The target is a bacteriocin immunity protein from Enterococcus, and the binder is a nanobody.

Target sequence (possibly one domain of the protein): MSESKFVIMMNQLSVAYSDEKVAQMPKIKEMIFNAAQELEKTENTKLVGTKLCHAITLSYLETKQPFPEAVINLYYQLKHDAEIYQGIAMSTMLLPLWF

Starting nanobody, numbered sequentially along the chain rather than by an antibody scheme: QVQLVESGGALVQPGGSLRLSCAASGFTIRGYHLRWYRQAPGKEREWVAGMSVSSTIISYEDSVKGRFTISRDDARNTVYLQMNSLKPEDTAVYYCNVVRGGSYWGQGTQVTVSS

Structure prediction before any mutation:
Amino acid sequence: MSESKFVIMMNQLSVAYSDEKVAQMPKIKEMIFNAAQELEKTENTKLVGTKLCHAITLSYLETKQPFPEAVINLYYQLKHDAEIYQGIAMSTMLLPLWF
Amino acid sequence: QVQLVESGGALVQPGGSLRLSCAASGFTIRGYHLRWYRQAPGKEREWVAGMSVSSTIISYEDSVKGRFTISRDDARNTVYLQMNSLKPEDTAVYYCNVVRGGSYWGQGTQVTVSS
């Protein structure tokens, strides 16, 4: 049985949230938790995914230091799912290239 | 065949505690996202608590945070809601919900908090 978009995203958030480096970074941990809580309340994967991608981008720019790979993976997971559901050739976009 | 059955709802005084159980049959809850909802008379059903598949992210509606605890026992195929410091506004029918591809709902159990 295939998983719903809601469950898929909750699992992606769970993997990133449980990362050892993320656990040592309270602001990043909170960012992921807040996204998960909003997803529980709204079940709106498009809105939550878009907002979280923006928050991750801002966090990366602010830090300018080694960023947890688990969060970078989460970012691309959210972007990939958005491209599939929008049905456009966004897979040719290499943004952001600084990951 | 697939069934969720909630139990443990009762009449209790304010400040009291209850433990709700949700027994699943016809499938295993391992691999499911677990939730509790409630519905007070004349109101829409509202989310109360959620637990991710790995139990890594557990979150609560603001008014119950610190008082309610969701848990799972995969071996017993059961979801729980421990409800402490109960208030009259917690009066509702409580439903468990499990989600993976589709979702399943129980029939509900009545919790009444009244002196």

Everything below is computed, not measured: the structures are predicted complexes, and the effects on binding are judged from how those predicted interfaces score.

The first candidate carries one mutation, G50H, in CDR2. It is predicted to be very harmful, so the template stays as it was. G50 has only a light contact with the target's E40, and with histidine the model no longer settles on a clear placement. Histidine can pair with an acid like E40, so the likelier problem is bulk where there was no side chain at all.

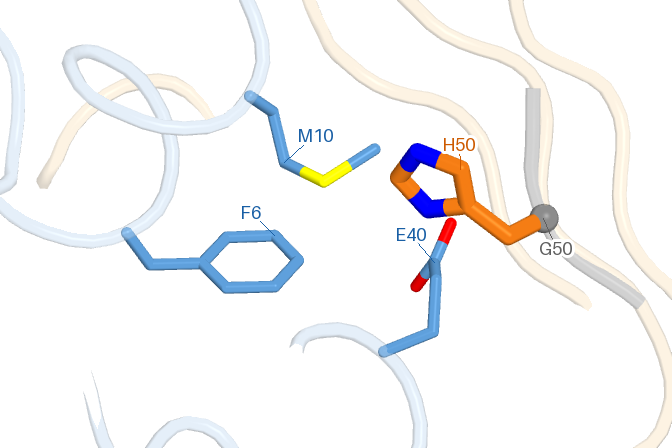
G50H laid onto the earlier pose, near target residues F6, M10 and E40, with the old side chain gray, the new one orange and the target blue. Dashes in these pictures mark polar contacts in a single prediction; the text counts only contacts that most of the models share.

Next come I57D, V99L and R100Y together, one mutation in CDR2 and two in CDR3. Predicted affinity decreases sharply, and the template is kept. I57 is the binder's greasy anchor, packed against L13, S14, Y17, F33 and A36 of the target. V99 sits on V7, and R100 hydrogen-bonds to S4 through its backbone. None of the three new residues gets a reliable placement. Putting a charged aspartate among greasy residues is a plausible cause, but the three changes can't be separated here.

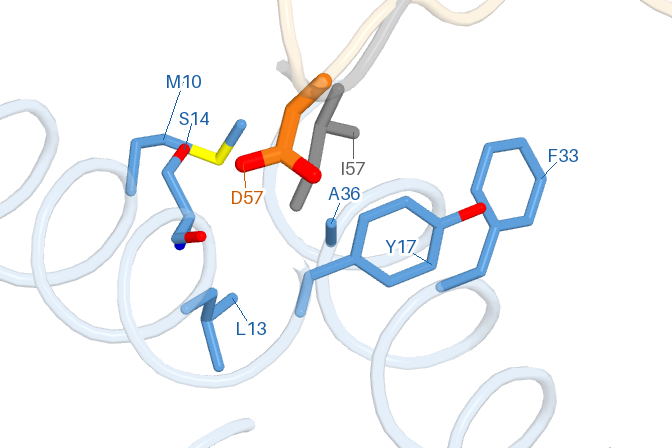
I57D laid onto the earlier pose, with target residues M10, L13, S14, Y17, F33 and A36.

R35W in CDR1 is paired with V53S in CDR2. Together they are expected to reduce affinity, though less drastically than the mutations so far, and the template doesn't change. R35 packs on the target's F6 and forms a salt bridge with E43, while V53 packs on N11. Tryptophan could still stack on F6, but it has no charge to offer E43, which may be part of the loss. Neither new residue is placed with confidence.

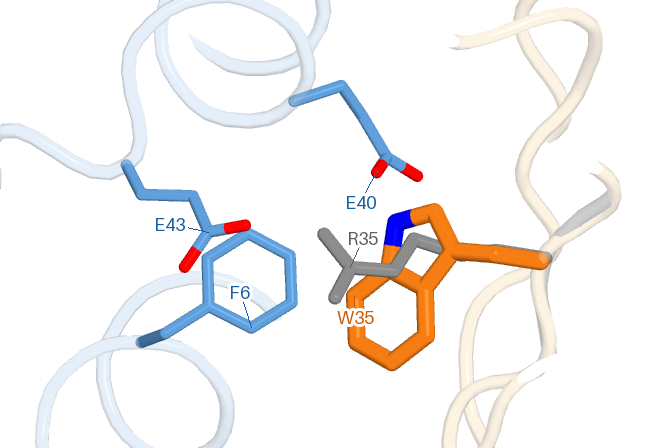
R35W laid onto the earlier pose, with target residues F6, E40 and E43.

Another candidate combines R35L, G50K and T56Y. The set is predicted to be very harmful, and the template carries on unchanged. Leucine gives up R35's salt bridge to E43. Lysine at 50 has the right charge for the nearby E40 but is long, and tyrosine at 56 is far bulkier than the threonine that packs on S18. The complex loses its well-defined pose, and any of the three could be responsible.

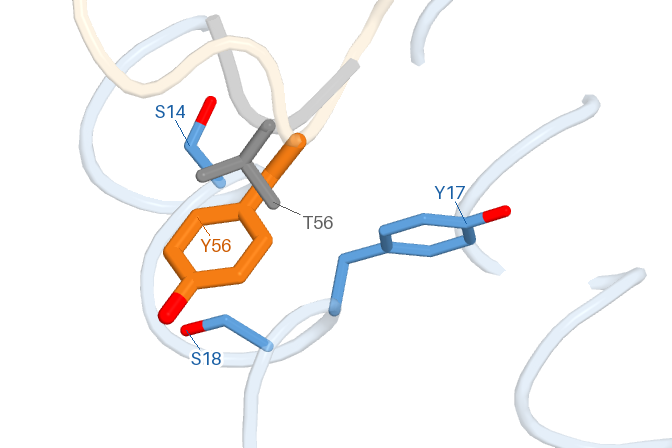
T56Y laid onto the earlier pose, with target residues S14, Y17 and S18.

R35G and M51V are tried as a pair. Predicted affinity falls a long way, and the template remains. Glycine removes R35's side chain entirely, and with it both the packing on F6 and the salt bridge to E43. M51 makes only a slight contact with E40, so the loss at 35 looks like the bigger one, though the pair was never split.

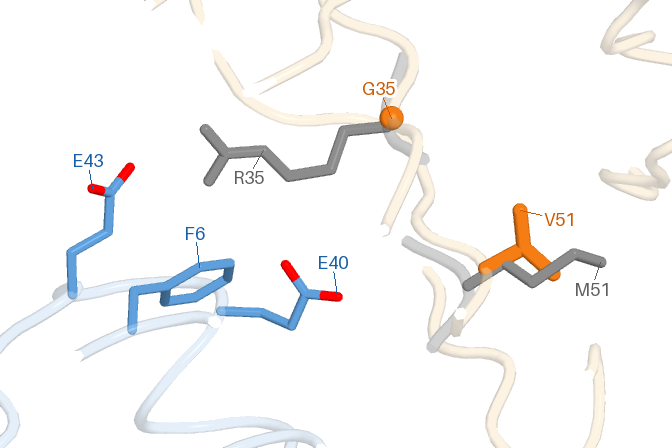
R35G and M51V laid onto the earlier pose, with target residues F6, E40 and E43.

S59I is a single mutation at the end of CDR2. It is expected to enhance affinity, and it becomes part of the template. S59 touches only F33 of the target, whereas I59 packs on F33, A36, Q37 and E40. There is a price: H33 no longer packs on E40, I57 loses F33, and the hydrogen bond from Y60's backbone to Q37 disappears. The larger greasy surface at 59 probably outweighs that.

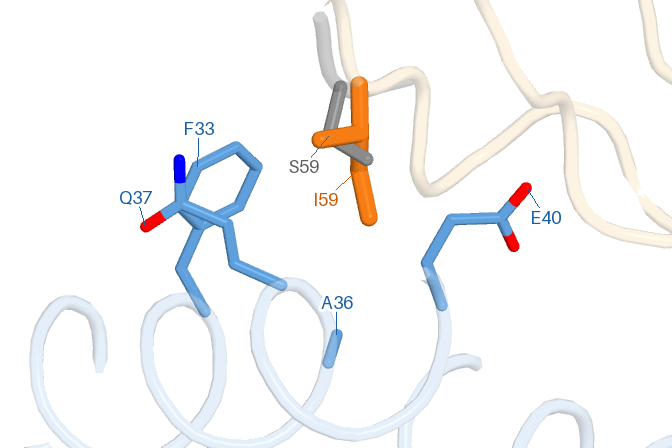
S59I beside target residues F33, A36, Q37 and E40.

V99K, in CDR3, is also tested alone. It is predicted to be harmless, neither gaining nor losing anything notable, and it isn't carried forward. V99 packs on V7, and K99 packs on both V7 and F6. Lysine's long carbon chain can cover greasy neighbors much as valine does, which may be why the swap is tolerated.

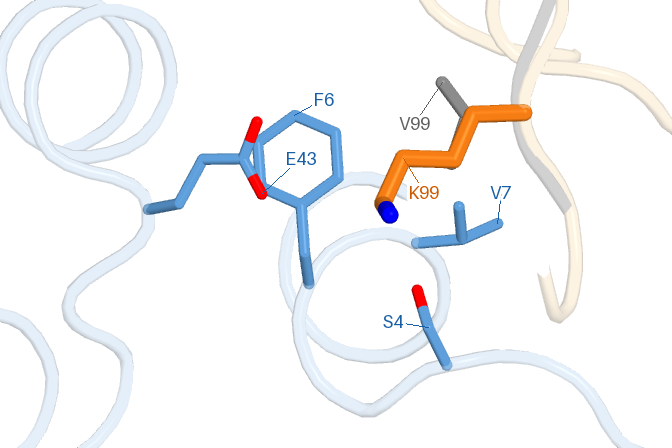
V99K beside target residues S4, F6, V7 and E43.

One position further along is G101V. This mutation is predicted to be very harmful, so I59 remains the only change in the template. G101 lies lightly against S2, E3 and S4, in the loop at the start of the target. With valine there, the model can't place the residue reliably. A likely reason is that a branched side chain is too bulky for this spot.

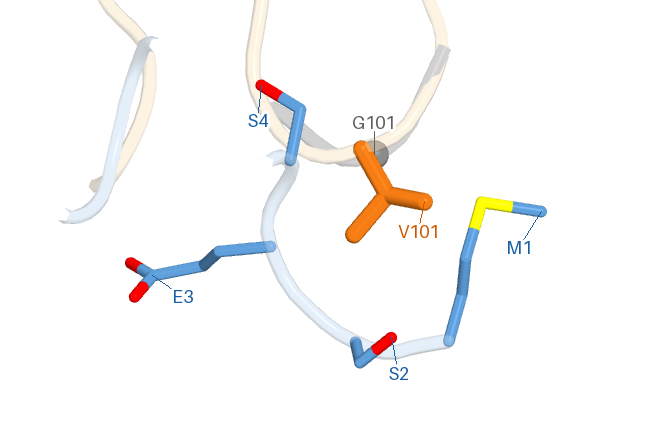
G101V laid onto the earlier pose, with target residues M1, S2, E3 and S4.

S54D in CDR2 is combined with G101S in CDR3. Predicted affinity increases, and both mutations join I59 in the template. D54 gains a hydrogen bond to S14, which S54 only grazed, while the one from S52 to S14 is lost. S101 still touches the target lightly, now reaching M1 as well as S2, E3 and S4. The new bond from D54 is the clearest change, but the two mutations weren't tested separately.

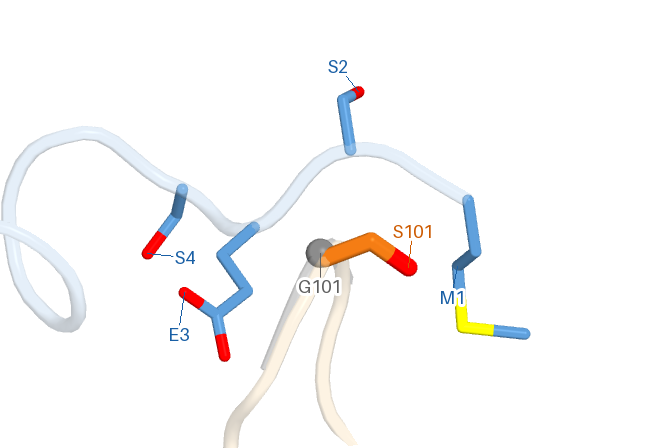
G101S beside target residues M1, S2, E3 and S4.

V99K returns, this time with T56V. The pair is predicted to be neutral, and the template is left alone. K99 packs on F6 and V7 and now forms a salt bridge with E43. V56 swaps T56's hydrogen bond to S18 for packing on Y17. R35 also shifts, gaining F6 and a salt bridge with E40. That looks like a better set of contacts, yet the prediction doesn't reward it, and the contacts don't say why.

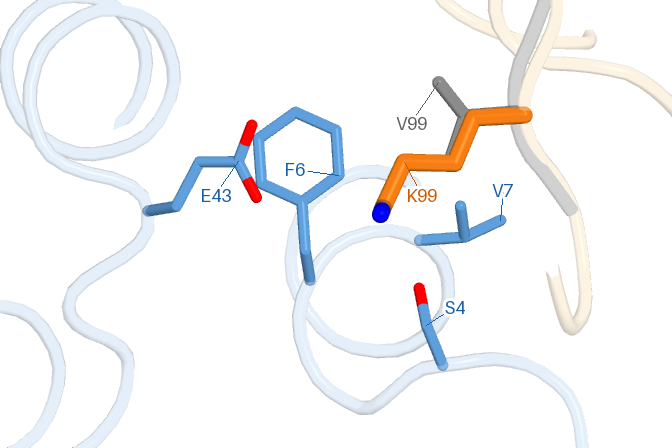
V99K, from the pair with T56V, beside target residues S4, F6, V7 and E43.

I57D is back as well, paired with I58A. Predicted affinity drops severely, and the template keeps both isoleucines. I57 packs on L13, S14, Y17 and A36, while I58 only brushes F33. Again no dependable pose comes out. Aspartate has now been part of two failures at 57, which fits the idea that a charge is badly placed in this greasy patch, although it had company both times.

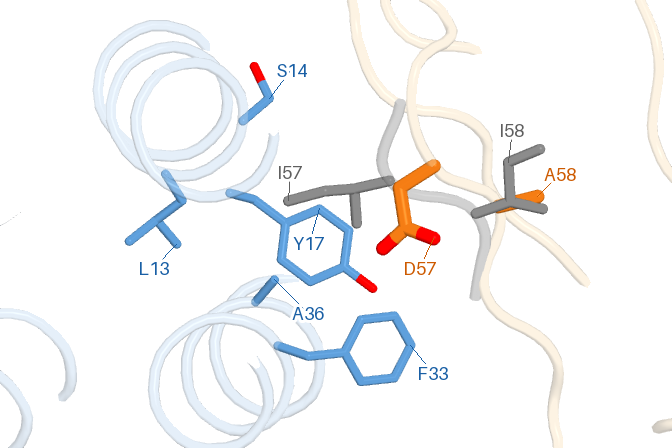
I57D and I58A laid onto the earlier pose, with target residues L13, S14, Y17, F33 and A36.

H33R in CDR1 is joined by I59T. The combination is predicted to be very harmful, and the template isn't altered. H33 packs on F6 and M10 and hydrogen-bonds to E40. Arginine's charge should suit E40, but its length may not suit the space beside F6 and M10. Threonine, meanwhile, offers less greasy surface than I59. The pose becomes unreliable, and the blame can't be divided.

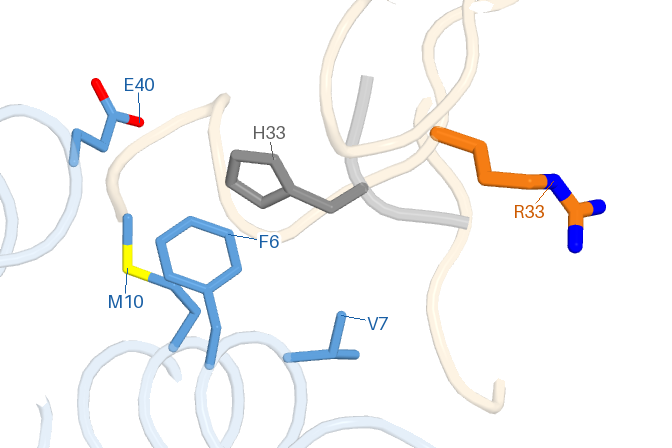
H33R beside target residues F6, V7, M10 and E40.

G50S comes with I59F. This pair is expected to reduce affinity strongly, so G50 and I59 stay. On paper it looks good: S50 hydrogen-bonds to E40, F59 keeps all of I59's contacts and adds M10, and R35 gains a salt bridge with E40. Against that, W47 loses its hydrogen bond to E40 and its packing on K41. The contacts alone don't explain so large a drop.

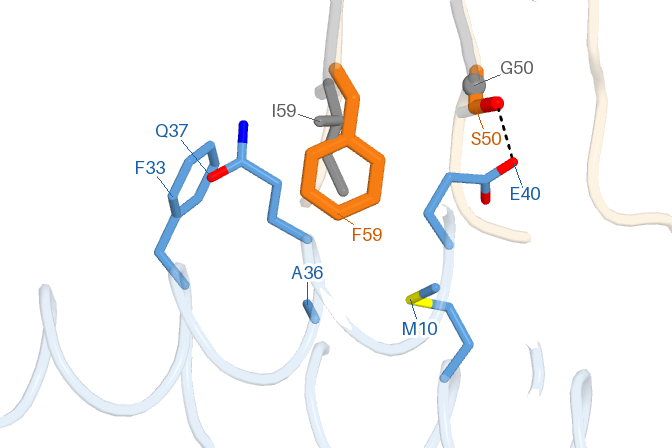
G50S and I59F beside target residues M10, F33, A36, Q37 and E40.

H33I and S101V are tested together. Predicted affinity decreases heavily, and the template holds. Isoleucine could pack on F6 and M10, but its side chain can't replace H33's hydrogen bond to E40. Valine at 101 also did badly on its own, when it replaced glycine, so bulk there is a reasonable suspect too. Neither residue is confidently placed.

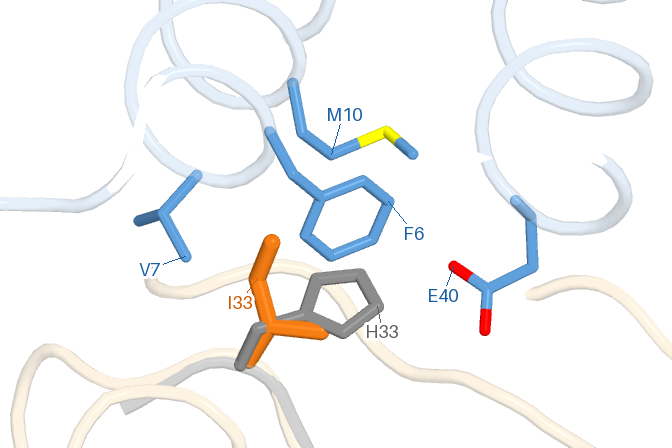
H33I laid onto the earlier pose, with target residues F6, V7, M10 and E40.

D54E and S101Y make up another pair. They are predicted to be very harmful, and D54 and S101 are retained. Glutamate carries the same charge as aspartate but is one carbon longer, and it holds no steady contact where D54 hydrogen-bonds to S14. Y101 does pack on M1, S2 and E3, yet R100's backbone loses its hydrogen bond to S4. The extra packing evidently doesn't compensate for those losses.

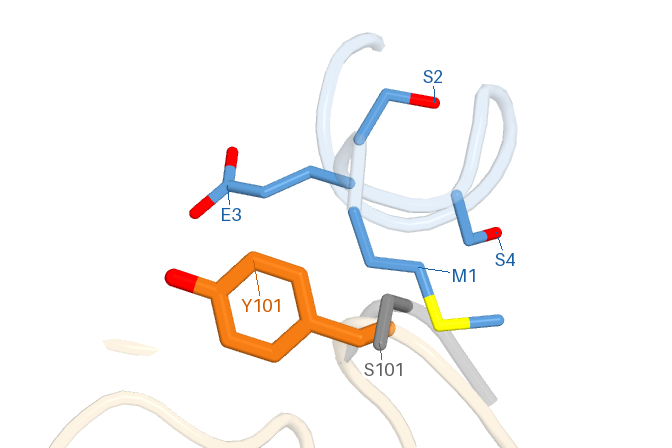
S101Y beside target residues M1, S2, E3 and S4.

S52T, T56V and I59S all fall in CDR2, and the last restores the original serine. As a set they are predicted to be helpful, and all three enter the template. T52 packs on M10 and S14, which S52 only skimmed. V56 trades the hydrogen bond to S18 for packing on Y17. S59 keeps only F33 out of I59's contacts. Elsewhere, R35 gains F6 and a salt bridge with E40, Y37 gains a hydrogen bond to E43, and V53 lets go of N11. The gain belongs to the set, since T56V was previously neutral alongside V99K and the other two weren't isolated.

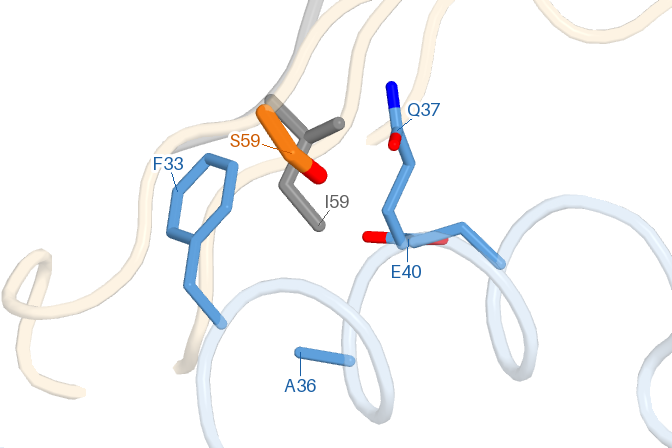
I59S beside target residues F33, A36, Q37 and E40.

S101A is a small single change. It is predicted to make essentially no difference, and S101 stays in the template. The serine packs on M1, while the alanine rests lightly on S2, E3 and S4. The two side chains are close in size, which probably explains why the swap is tolerated and suggests that the hydroxyl isn't essential.

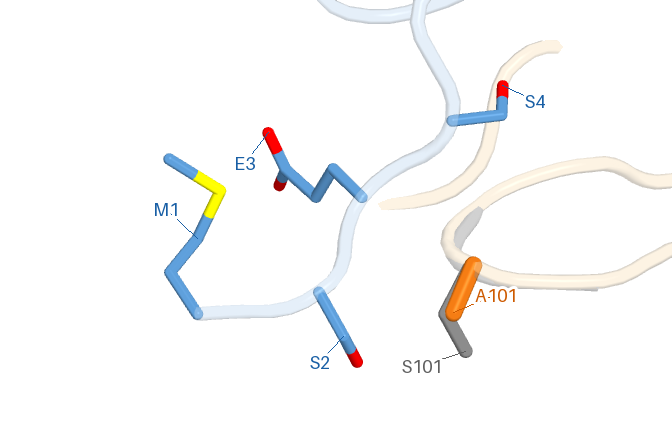
S101A beside target residues M1, S2, E3 and S4.

Now H33R appears with T52L and V56N. Predicted affinity falls dramatically, and the template is untouched. H33 is packed on F6, M10 and E40 and hydrogen-bonded to E40, T52 packs on M10 and S14, and V56 on Y17. Leucine is bulkier than threonine, and asparagine puts a polar group where valine met an aromatic ring. No clear pose survives, and the three effects can't be told apart.

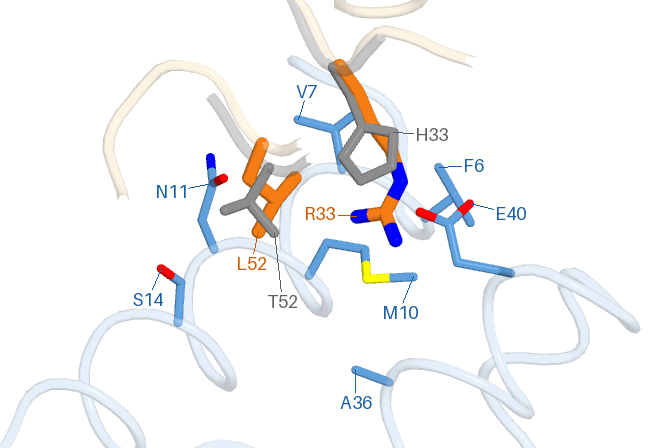
H33R and T52L laid onto the earlier pose, with target residues F6, V7, M10, N11, S14, A36 and E40.

G50Y, I58V and S59T are tried as a trio. The set is predicted to be very harmful, and the template stands. Valine and threonine are modest changes at positions that touch F33, whereas tyrosine is a big side chain where glycine had none. That makes G50Y the likeliest culprit, though only by inference, because all three lose their confident placement.

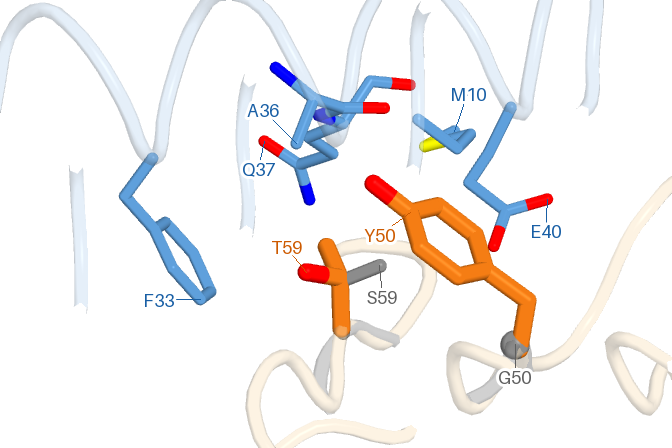
G50Y and S59T laid onto the earlier pose, with target residues M10, F33, A36, Q37 and E40.

The overall best is therefore the template that came out of the S52T, T56V and I59S set. Relative to the start it carries S52T, S54D, T56V and G101S, and its predicted affinity is much higher, with a confidently modelled interface.

Final nanobody: QVQLVESGGALVQPGGSLRLSCAASGFTIRGYHLRWYRQAPGKEREWVAGMTVDSVIISYEDSVKGRFTISRDDARNTVYLQMNSLKPEDTAVYYCNVVRSGSYWGQGTQVTVSS

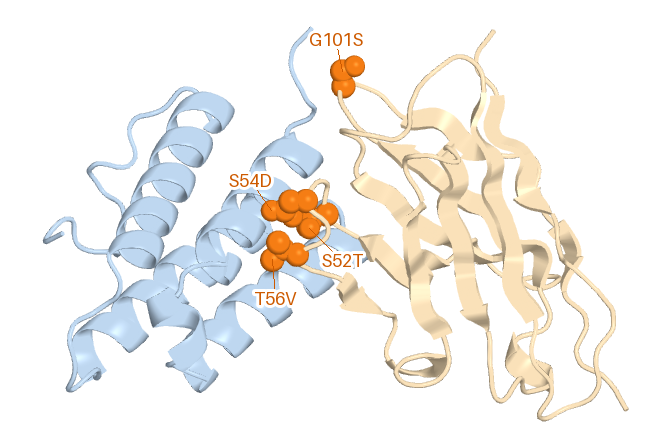
The whole final complex, with the target pale blue, the binder pale orange and the side chains that differ from the start shown as orange spheres.

So what does this target seem to want? The predictions favor a greasy center with polar and charged contacts around it. I57 is the core, packed on L13, S14, Y17, F33 and A36, and it should stay greasy: both sets containing aspartate there did very badly. Beside it, T52 and V56 suit M10, S14 and Y17, though their benefit was only seen together.

Around E40 and E43, keep R35 for its positive charge and H33 for its mix of packing and hydrogen bonding. Every replacement tried at either position came in a losing combination, so that advice is strong but not isolated. Leave G50 as glycine. Histidine alone was very harmful there, and the sets with lysine, serine or tyrosine fared no better.

At the S14 end, D54 looks useful, and the longer glutamate is best avoided, with the caveat that both came with a change at 101. Along the M1 to S4 loop, keep residue 101 small: serine and alanine are predicted to be equivalent, while valine is a poor choice. R100's backbone hydrogen bonds to S4 also seem worth protecting.

Two positions are more forgiving. Residue 99 accepts valine or lysine. Residue 59 depends on its surroundings, since isoleucine helped in the original design, yet serine is part of the best one. More contacts don't guarantee a better prediction, so retest a mutation whenever its neighbors change.